# Reading a nanobody interface with PulS

The target is PulS, a pullulanase secretion protein from Enterobacterales. The site on it is mostly helical, with a short loop connecting two of the helices.

Target sequence: MRGLMLLTAVVPLMLVGCQQATTPVTPLTQASQAHQIASLIAGTRYLKNQCAYPGLPADGQIELAAYKAADRRGWQLTSGVAERSEQLYQQLLHDATPQAIQCQEFRQLLQPFITTLPKA

Starting nanobody: QLQLVESGGGLVQAGGSMRLSCAASGTGDILSIGWHRQAPGKQRELVARIVLMFPKYDDSVKGRFTISRDNTKNTVYLQMNSLKVEDTAVYYCAAKASPPNDPRYVKSYWGQGTQVTVSS

Predicted complex (target, then binder):
């Protein structure tokens, strides 16, 4: 993700203090990024395994697509993403929300990610 | 134990804007967090929630309300724009969470509510 490199390619007039500041990556920001990627993995696995959503690939392909999404955003994921995704998946399995309702919502909400996946 | 504390409610003119905050503290791995509201004499209804990372809205607030989560804090926000008298209610923050590293025990948690009054 290099679109925020405006500070280096901006016209010299930016020397008068109009530079676009980049937000430093903090441990809390990295944890949030890891959670978002783990969420894509866990939600898509739920669709595949609990909702019988057709055409979803093996778990490894889901993971690779999610990590690729992080790469496109310039995110440096921590080592705990796989563990976080399994934890979230287990939470979904034990959530009292009726499975039919959860499946209906995730089919809608995960469409942008699902369209990036290879077909099984 | 997870504790949820709402703030930001009050009186606002119809057509105006207001932002509610819900600060989550204590221990727990949050699966979902969001807002419900209860108008006088009515049943409590979902307004908006984030499950995993995915926002979902009741149809009555789509396009006017935005739920978001601060990546640097354990806080969720409800930005309410184009407010109508019908939005008058007590707004409750609600979450589903499990104990740390124990995802099989997902429970519901509720804040004490904050009053939003929209005057014409």
């Amino acid at each position: 993700m290099r679109g925020l490199m405006l500070l280096t390619a901006v016209v010299p007039l930016m020397l008068v203090g109009c530079q676009q500041a980049t937000t430093p990556v903090t441990p809390l920001t990295q944890a949030s990024q890891a959670h978002q990627i783990a969420s894509l993995i866990a939600g898509t696995r739920y669709l595949k395994n609990q909702c019988a959503y057709p055409g979803l690939p093996a778990d490894g392909q889901i993971e690779l697509a999610a990590y690729k999404a992080a790469d496109r955003r310039g995110w440096q994921l921590t080592s705990g993403v796989a563990e976080r995704s399994e934890q979230l998946y287990q939470q979904l399995l034990h959530d009292a929300t009726p499975q039919a309702i959860q499946c209906q919502e995730f089919r809608q909400l995960l469409q942008p990610f699902i369209t990036t996946l290879p077909k099984a | 134990q997870l504790q949820l504390v709402e703030s930001g409610g009050g009186l606002v003119q119809a057509g105006g804007s207001m932002r509610l905050s819900c600060a989550a503290s204590g221990t727990g791995d949050i699966l979902s967090i969001g807002w419900h509201r209860q108008a006088p004499g009515k049943q409590r209804e979902l307004v908006a929630r984030i499950v995993l990372m995915f926002p979902k809205y009741d149809d009555s607030v789509k396009g006017r309300f935005t739920i978001s989560r601060d990546n640097t804090k354990n806080t969720v926000y409800l930005q309410m724009n184009s407010l109508k008298v019908e939005d008058t209610a007590v707004y409750y923050c609600a979450a589903k969470a499990s104990p740390p590293n124990d995802p099989r025990y997902v429970k519901s948690y509720w804040g004490q509510g904050t009053q939003v009054t929209v005057s014409s």

Numbering runs sequentially along each chain and follows no antibody scheme. All structures and changes in binding here come from computation, not experiment.

PulS presents a hydrophobic surface made of L40, L88, L92, F106, L109 and L110, bordered by polar residues such as Q91 and the acidic D95 and E105. The nanobody's CDR2 loop covers much of the hydrophobic part, while CDR1 and CDR3 gather around PulS Q91. Each variant is built on and compared with the current lead, initially the starting nanobody.

## The hydrophobic surface and its acidic border

V51I is expected to help and becomes the current lead. Both valine and isoleucine at this CDR2 position rest against PulS F106, and the extra carbon may fill the space better. Nearby, binder K56 gains a salt bridge to PulS E105.

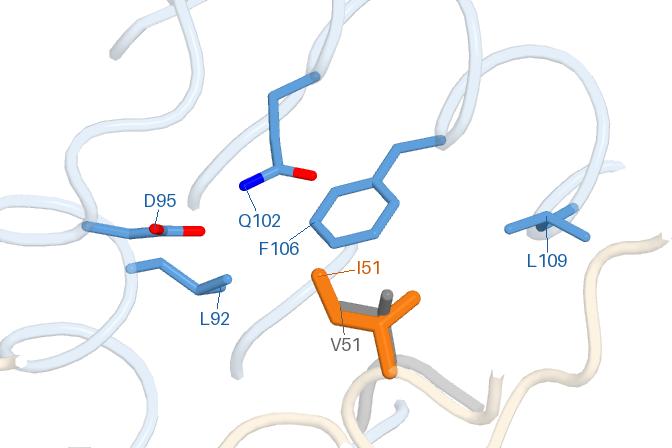
V51I, with the old side chain in gray, the new one in orange, and PulS L92, D95, Q102, F106 and L109 in blue. Here and below, any dashes link polar atoms that lie close in one sampled model; the discussion ignores those that don't recur across predictions.

K96S/V106H, in CDR3, is a much poorer predicted binder. Lysine forms a salt bridge with PulS D95 and a hydrogen bond with T97, whereas the short serine only grazes PulS Q91. Histidine keeps valine's contacts with PulS Q91 and H94 but not D95. The nanobody shifts, and its R49 trades PulS E105 for D95. Neither replacement can be blamed alone.

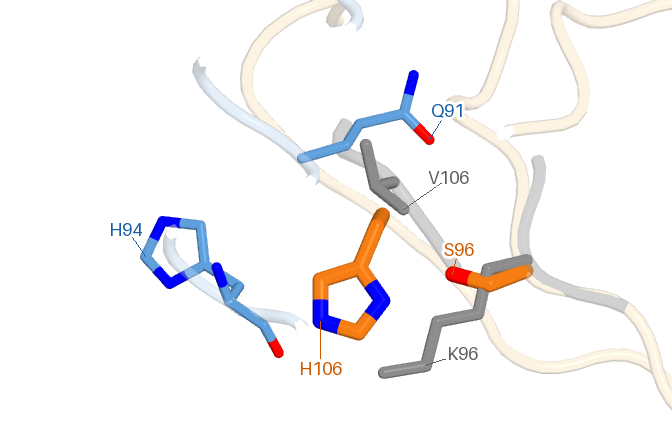
K96S/V106H near PulS Q91 and H94, with the old binder laid onto the new pose.

S98D is expected to hurt badly. The CDR3 serine hydrogen-bonds to PulS Q91, and with aspartate the nanobody can no longer be placed reliably. A charged carboxylate may be a poor substitute for a small hydroxyl that can donate a hydrogen bond.

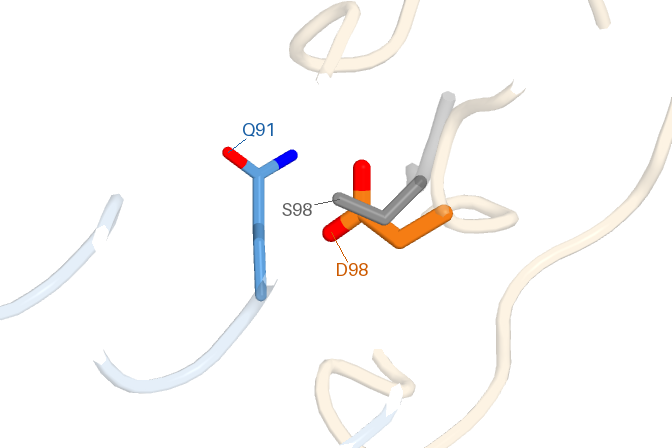
S98D beside PulS Q91, with the variant laid onto the earlier pose.

K56N leaves predicted binding about the same and is not kept. In CDR2, the salt bridge to PulS E105 becomes a hydrogen bond, and binder R49 gains a hydrogen bond to PulS Q102. A neutral amide apparently serves as well as a positive charge here.

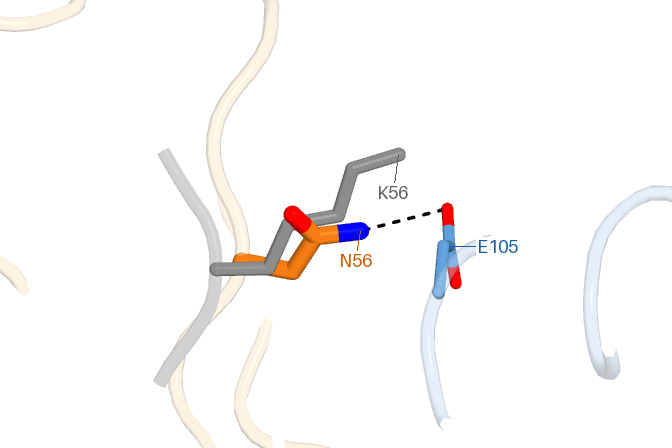
K56N beside PulS E105.

K96R also makes little predicted difference, so lysine stays. Arginine preserves the salt bridge to PulS D95 but not the hydrogen bond to T97, and binder F54 loses contact with PulS L40. This suggests that the charge pair matters more than the accompanying hydrogen bond.

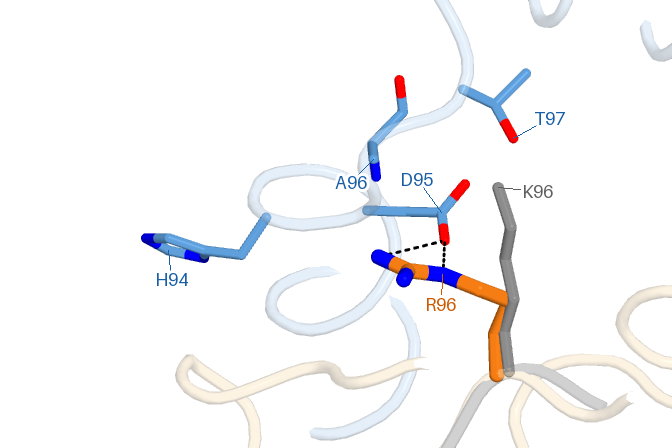
K96R with PulS H94, D95, A96 and T97.

## Around PulS Q91

The CDR3 pair S98D/P103L gives a far poorer predicted binder. In the current lead, the serine bonds to PulS Q91 and the proline lies against Q90 and Q91, but the variant has no dependable placement. Since S98D alone does similar damage, this says little about leucine at 103.

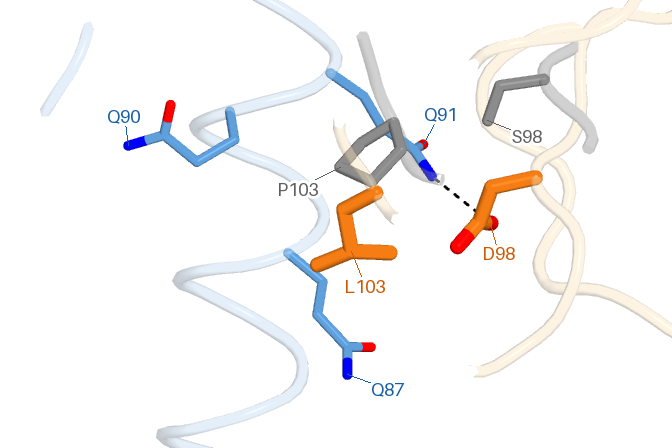
S98D/P103L with PulS Q87, Q90 and Q91.

K96Q/R104F is expected to hurt greatly. Glutamine gives up lysine's bonds to PulS D95 and T97 and finds no lasting partner. Where arginine leans on PulS H94, phenylalanine meets Q90, and a backbone hydrogen bond links it to H94. The nanobody moves, breaking the salt bridge from its R49 to PulS E105. Lost charge at 96 would explain both this and K96S/V106H, though neither variant isolates it.

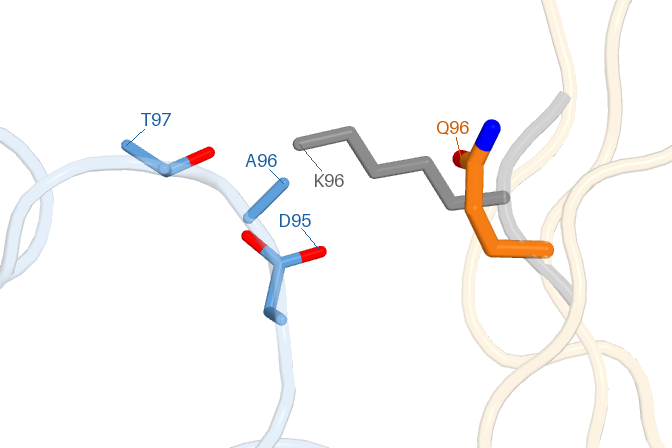
K96Q with PulS D95, A96 and T97.

D29S, in CDR1, is a better predicted binder and is carried forward. Either residue makes a backbone hydrogen bond with PulS Q91. The differences appear in CDR3: binder P100 gains a backbone hydrogen bond with PulS Q87, while binder P103 and V106 lose contact with PulS Q91 and D95, respectively. These exchanges do not clearly explain the gain.

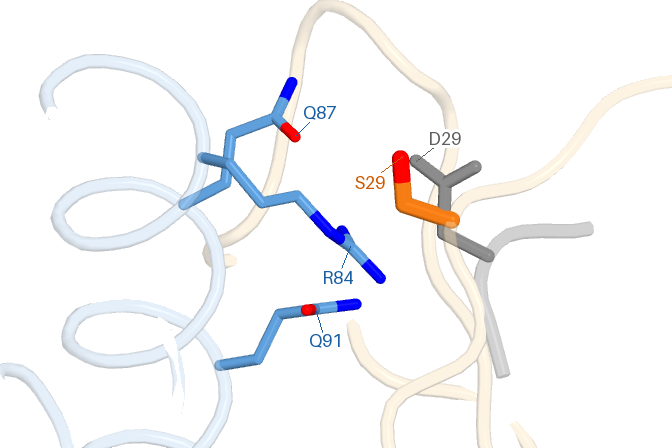
D29S with PulS R84, Q87 and Q91.

With V106Y, predicted binding is much poorer. The CDR3 valine fits against PulS Q91 and H94. Tyrosine keeps H94 and hydrogen-bonds to its backbone, but leaves Q91. Although binder L31 gains a backbone bond with PulS Q91, the links from binder R49 to PulS E105 and from binder K96 to PulS T97 disappear. The large ring may disturb more than its new bond repays.

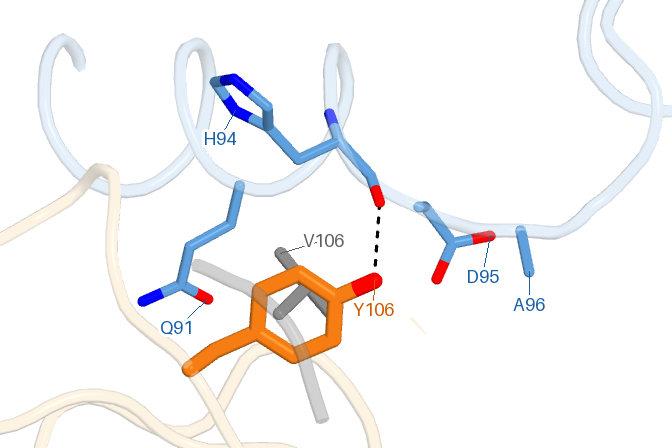
V106Y with PulS Q91, H94, D95 and A96.

S29K is expected neither to help nor to hurt, and serine remains. The backbone hydrogen bond with PulS Q91 persists, which may be why such a different side chain is tolerated.

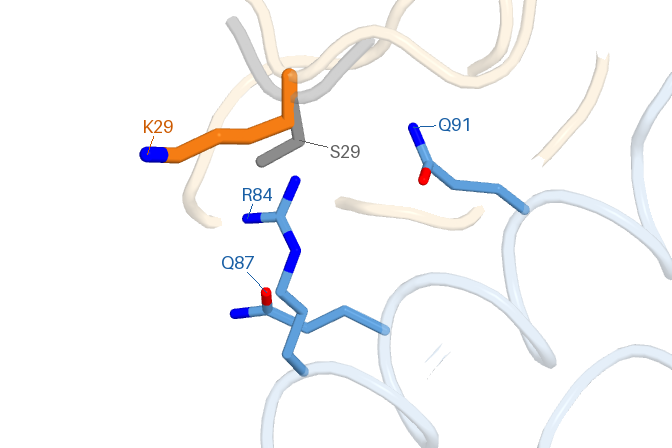
S29K with PulS R84, Q87 and Q91.

L31H/F54Y is a far poorer predicted binder. In the current lead, L31 of CDR1 nestles against PulS Q91, L92 and D95, and F54 of CDR2 against PulS L109 and L110. The variant yields no trustworthy arrangement. Both replacements add polar groups next to target leucines, a plausible cost, but their shares cannot be separated.

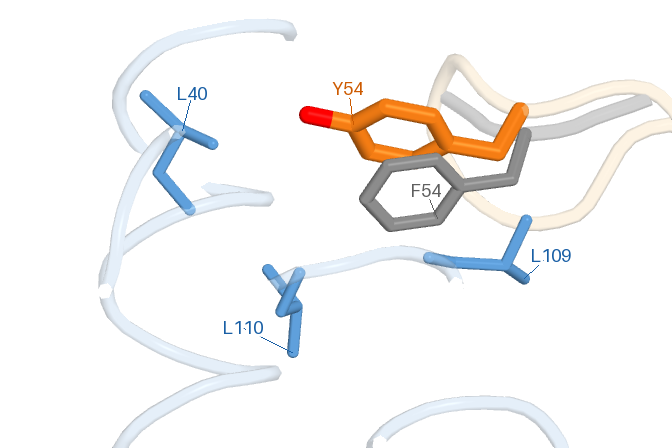
F54Y with PulS L40, L109 and L110, the variant laid onto the earlier pose.

L31N on its own is expected to hurt severely. Leucine's packing against PulS Q91, L92 and D95 gives way to an uncertain placement of the whole nanobody. Asparagine is similarly branched but polar, so hydrophobic character is probably what this position needs.

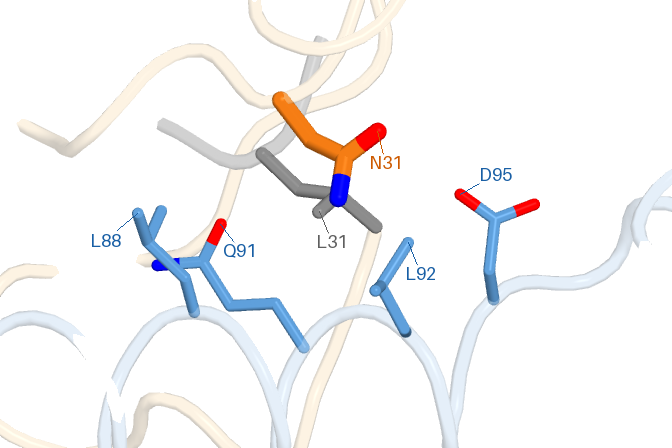
L31N with PulS L88, Q91, L92 and D95.

## CDR2 between PulS S39 and E105

M53A/K56N is expected to help, and both replacements enter the current lead. Methionine spans PulS Q36, S39 and L40, while alanine keeps Q36 and gains a backbone hydrogen bond with S39. Lysine at this stage only rests on PulS E105, whereas asparagine hydrogen-bonds to it and also touches L109. Binder R49, F54 and V106 gain contacts with PulS Q102, S39 and D95, respectively.

The smaller residue at 53 may let the loop sit closer. K56N alone is neutral on an earlier lead, which points to M53A or the combination, but alanine is never tested separately.

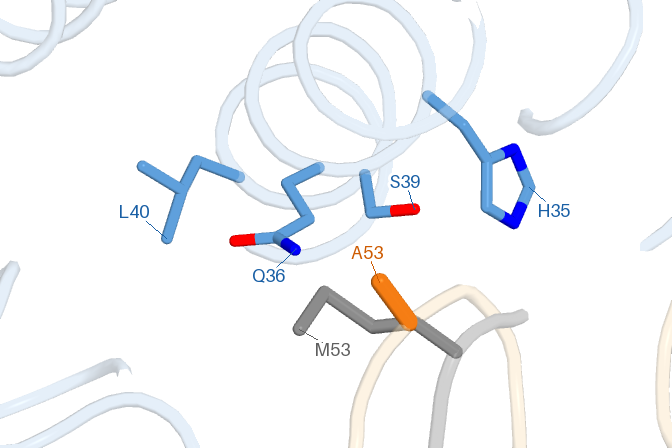
M53A with PulS H35, Q36, S39 and L40.

N56D makes a much poorer predicted binder. Asparagine bonds to PulS E105 and contacts L109, but with aspartate no reliable complex emerges. The two side chains are nearly the same shape, so repulsion from PulS E105 is the likely cause, consistent with both lysine and asparagine being accepted.

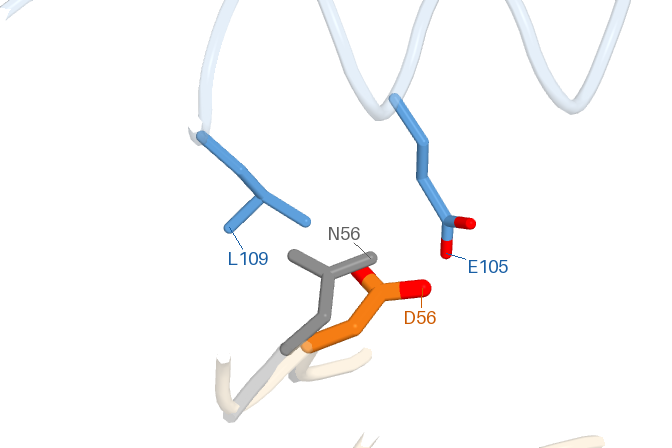
N56D with PulS E105 and L109, the variant laid onto the earlier pose.

R49F/P103N is expected to hurt a great deal. The CDR2 arginine supplies a salt bridge to PulS E105 and a hydrogen bond to Q102, neither of which a phenyl ring can make. The CDR3 proline lies against PulS Q87 and Q90 and may stiffen its loop. The variant cannot be positioned with confidence, and either replacement could be responsible.

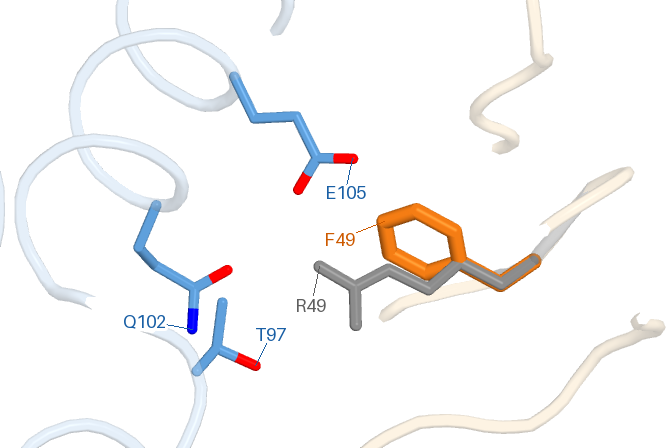
R49F with PulS T97, Q102 and E105, the variant laid onto the earlier pose.

Predicted binding is far poorer with I51M. Isoleucine sits against PulS F106, but methionine holds no stable contact. The nanobody shifts, and its R49 loses the bond to PulS Q102. Taken with valine, this suggests a preference for a compact, beta-branched side chain over a long, flexible one.

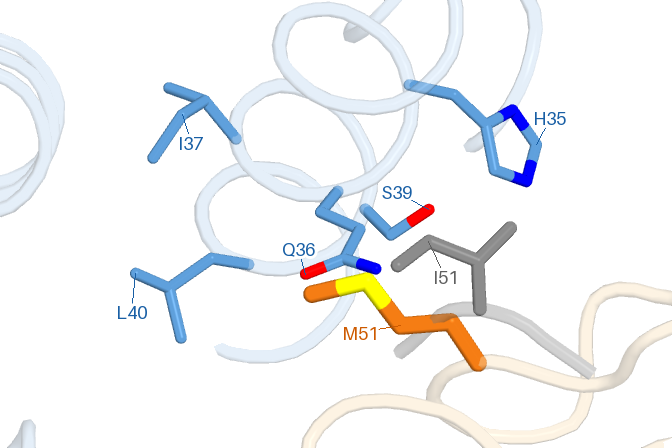
I51M with PulS H35, Q36, I37, S39 and L40, the old binder laid onto the new pose.

## The CDR1 edge and the CDR2 tip

G28L/S29D leaves predicted binding essentially unchanged and is not adopted. Neither glycine nor leucine at 28 engages the target steadily, and residue 29 retains its backbone bond with PulS Q91. Framework N71 loses a hydrogen bond to PulS S32, and binder S98 loses its packing against PulS Q91. Aspartate returns here without an evident cost, so the benefit of D29S may depend on its surroundings.

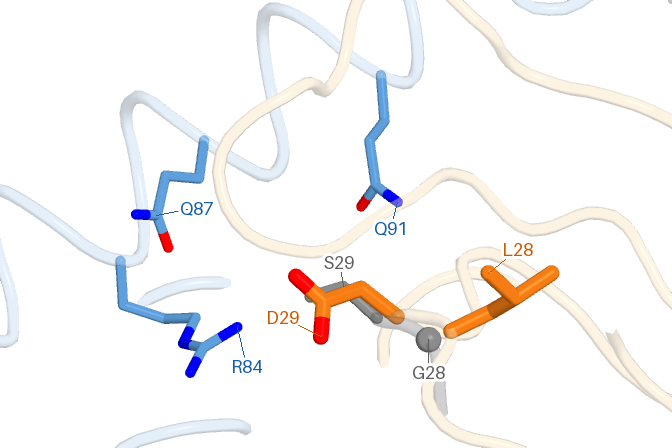
G28L/S29D with PulS R84, Q87 and Q91.

L52W is expected to hurt sharply. The CDR2 leucine contacts PulS S39, L88, L92 and F106 and has a backbone hydrogen bond with H35. Tryptophan additionally reaches PulS A42 and G43 but loses that bond. Binder L31 parts from PulS L92, and binder R49 and A53 lose their bonds to PulS Q102 and S39. The bulky ring seems to gain its contacts at its neighbours' expense.

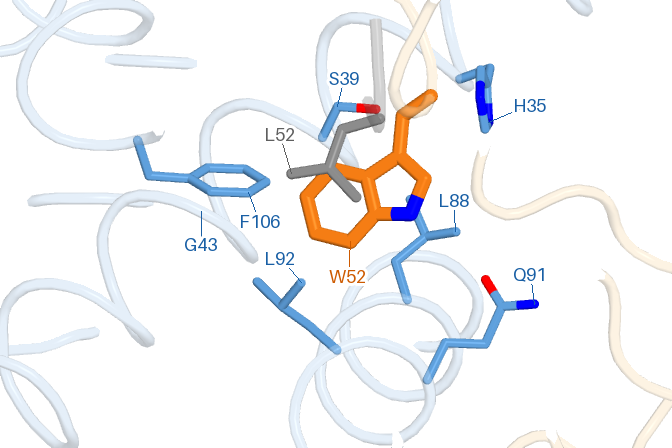
L52W with PulS H35, S39, G43, L88, Q91, L92 and F106.

A53G is a much poorer predicted binder. Alanine touches PulS Q36 and bonds with S39, while glycine merely brushes H35. Binder L52 switches its backbone bond from PulS H35 to S39, and binder F54 loses contact with PulS S39. Removing the methyl group probably costs packing and loosens the loop.

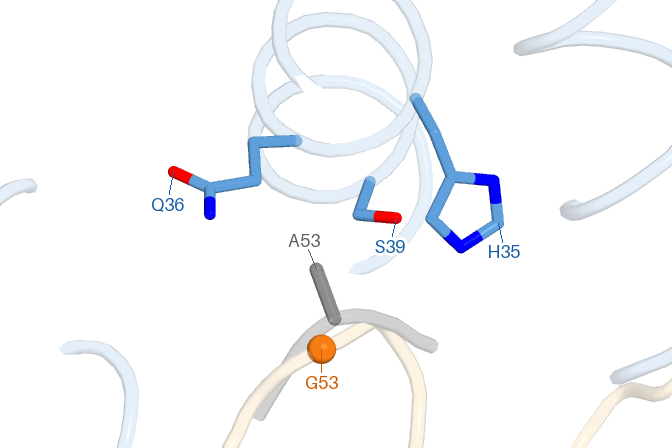
A53G with PulS H35, Q36 and S39.

## The whole interface

The best design in the series carries D29S/V51I/M53A/K56N. It is a far better predicted binder than the start, and its interface is modelled with confidence.

Its sequence: QLQLVESGGGLVQAGGSMRLSCAASGTGSILSIGWHRQAPGKQRELVARIILAFPNYDDSVKGRFTISRDNTKNTVYLQMNSLKVEDTAVYYCAAKASPPNDPRYVKSYWGQGTQVTVSS

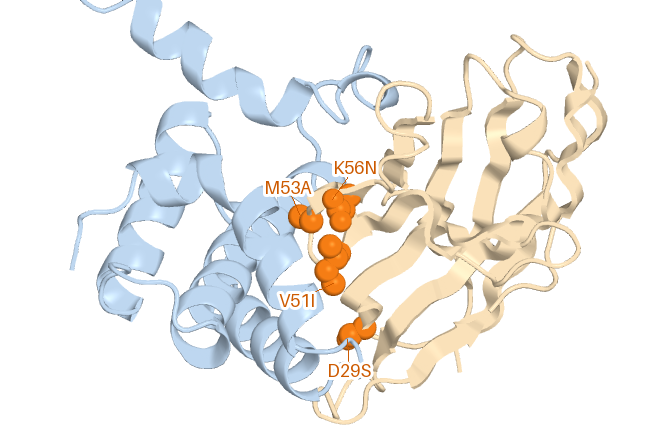
The final complex, with PulS in pale blue, the nanobody in pale orange and the side chains that differ from the start as orange spheres.

On the hydrophobic surface of PulS, the predictions favor nonpolar binder side chains of well-matched size: leucine at 31 and 52, isoleucine at 51 and alanine at 53, with phenylalanine retained at 54. At the acidic border, they favor lysine or arginine at binder position 96 facing PulS D95, and binder R49 with asparagine or lysine at 56 facing PulS E105. Around PulS Q91, they favor the binder's small S98 and compact V106, while position 29 accepts varied side chains. The case for R49 and F54 is less direct, since each is replaced only as part of a pair.

The changes the predictions disfavor are aspartate at binder positions 56 or 98, a polar residue at 31, large rings at 52 or 106, methionine at 51 and glycine at 53.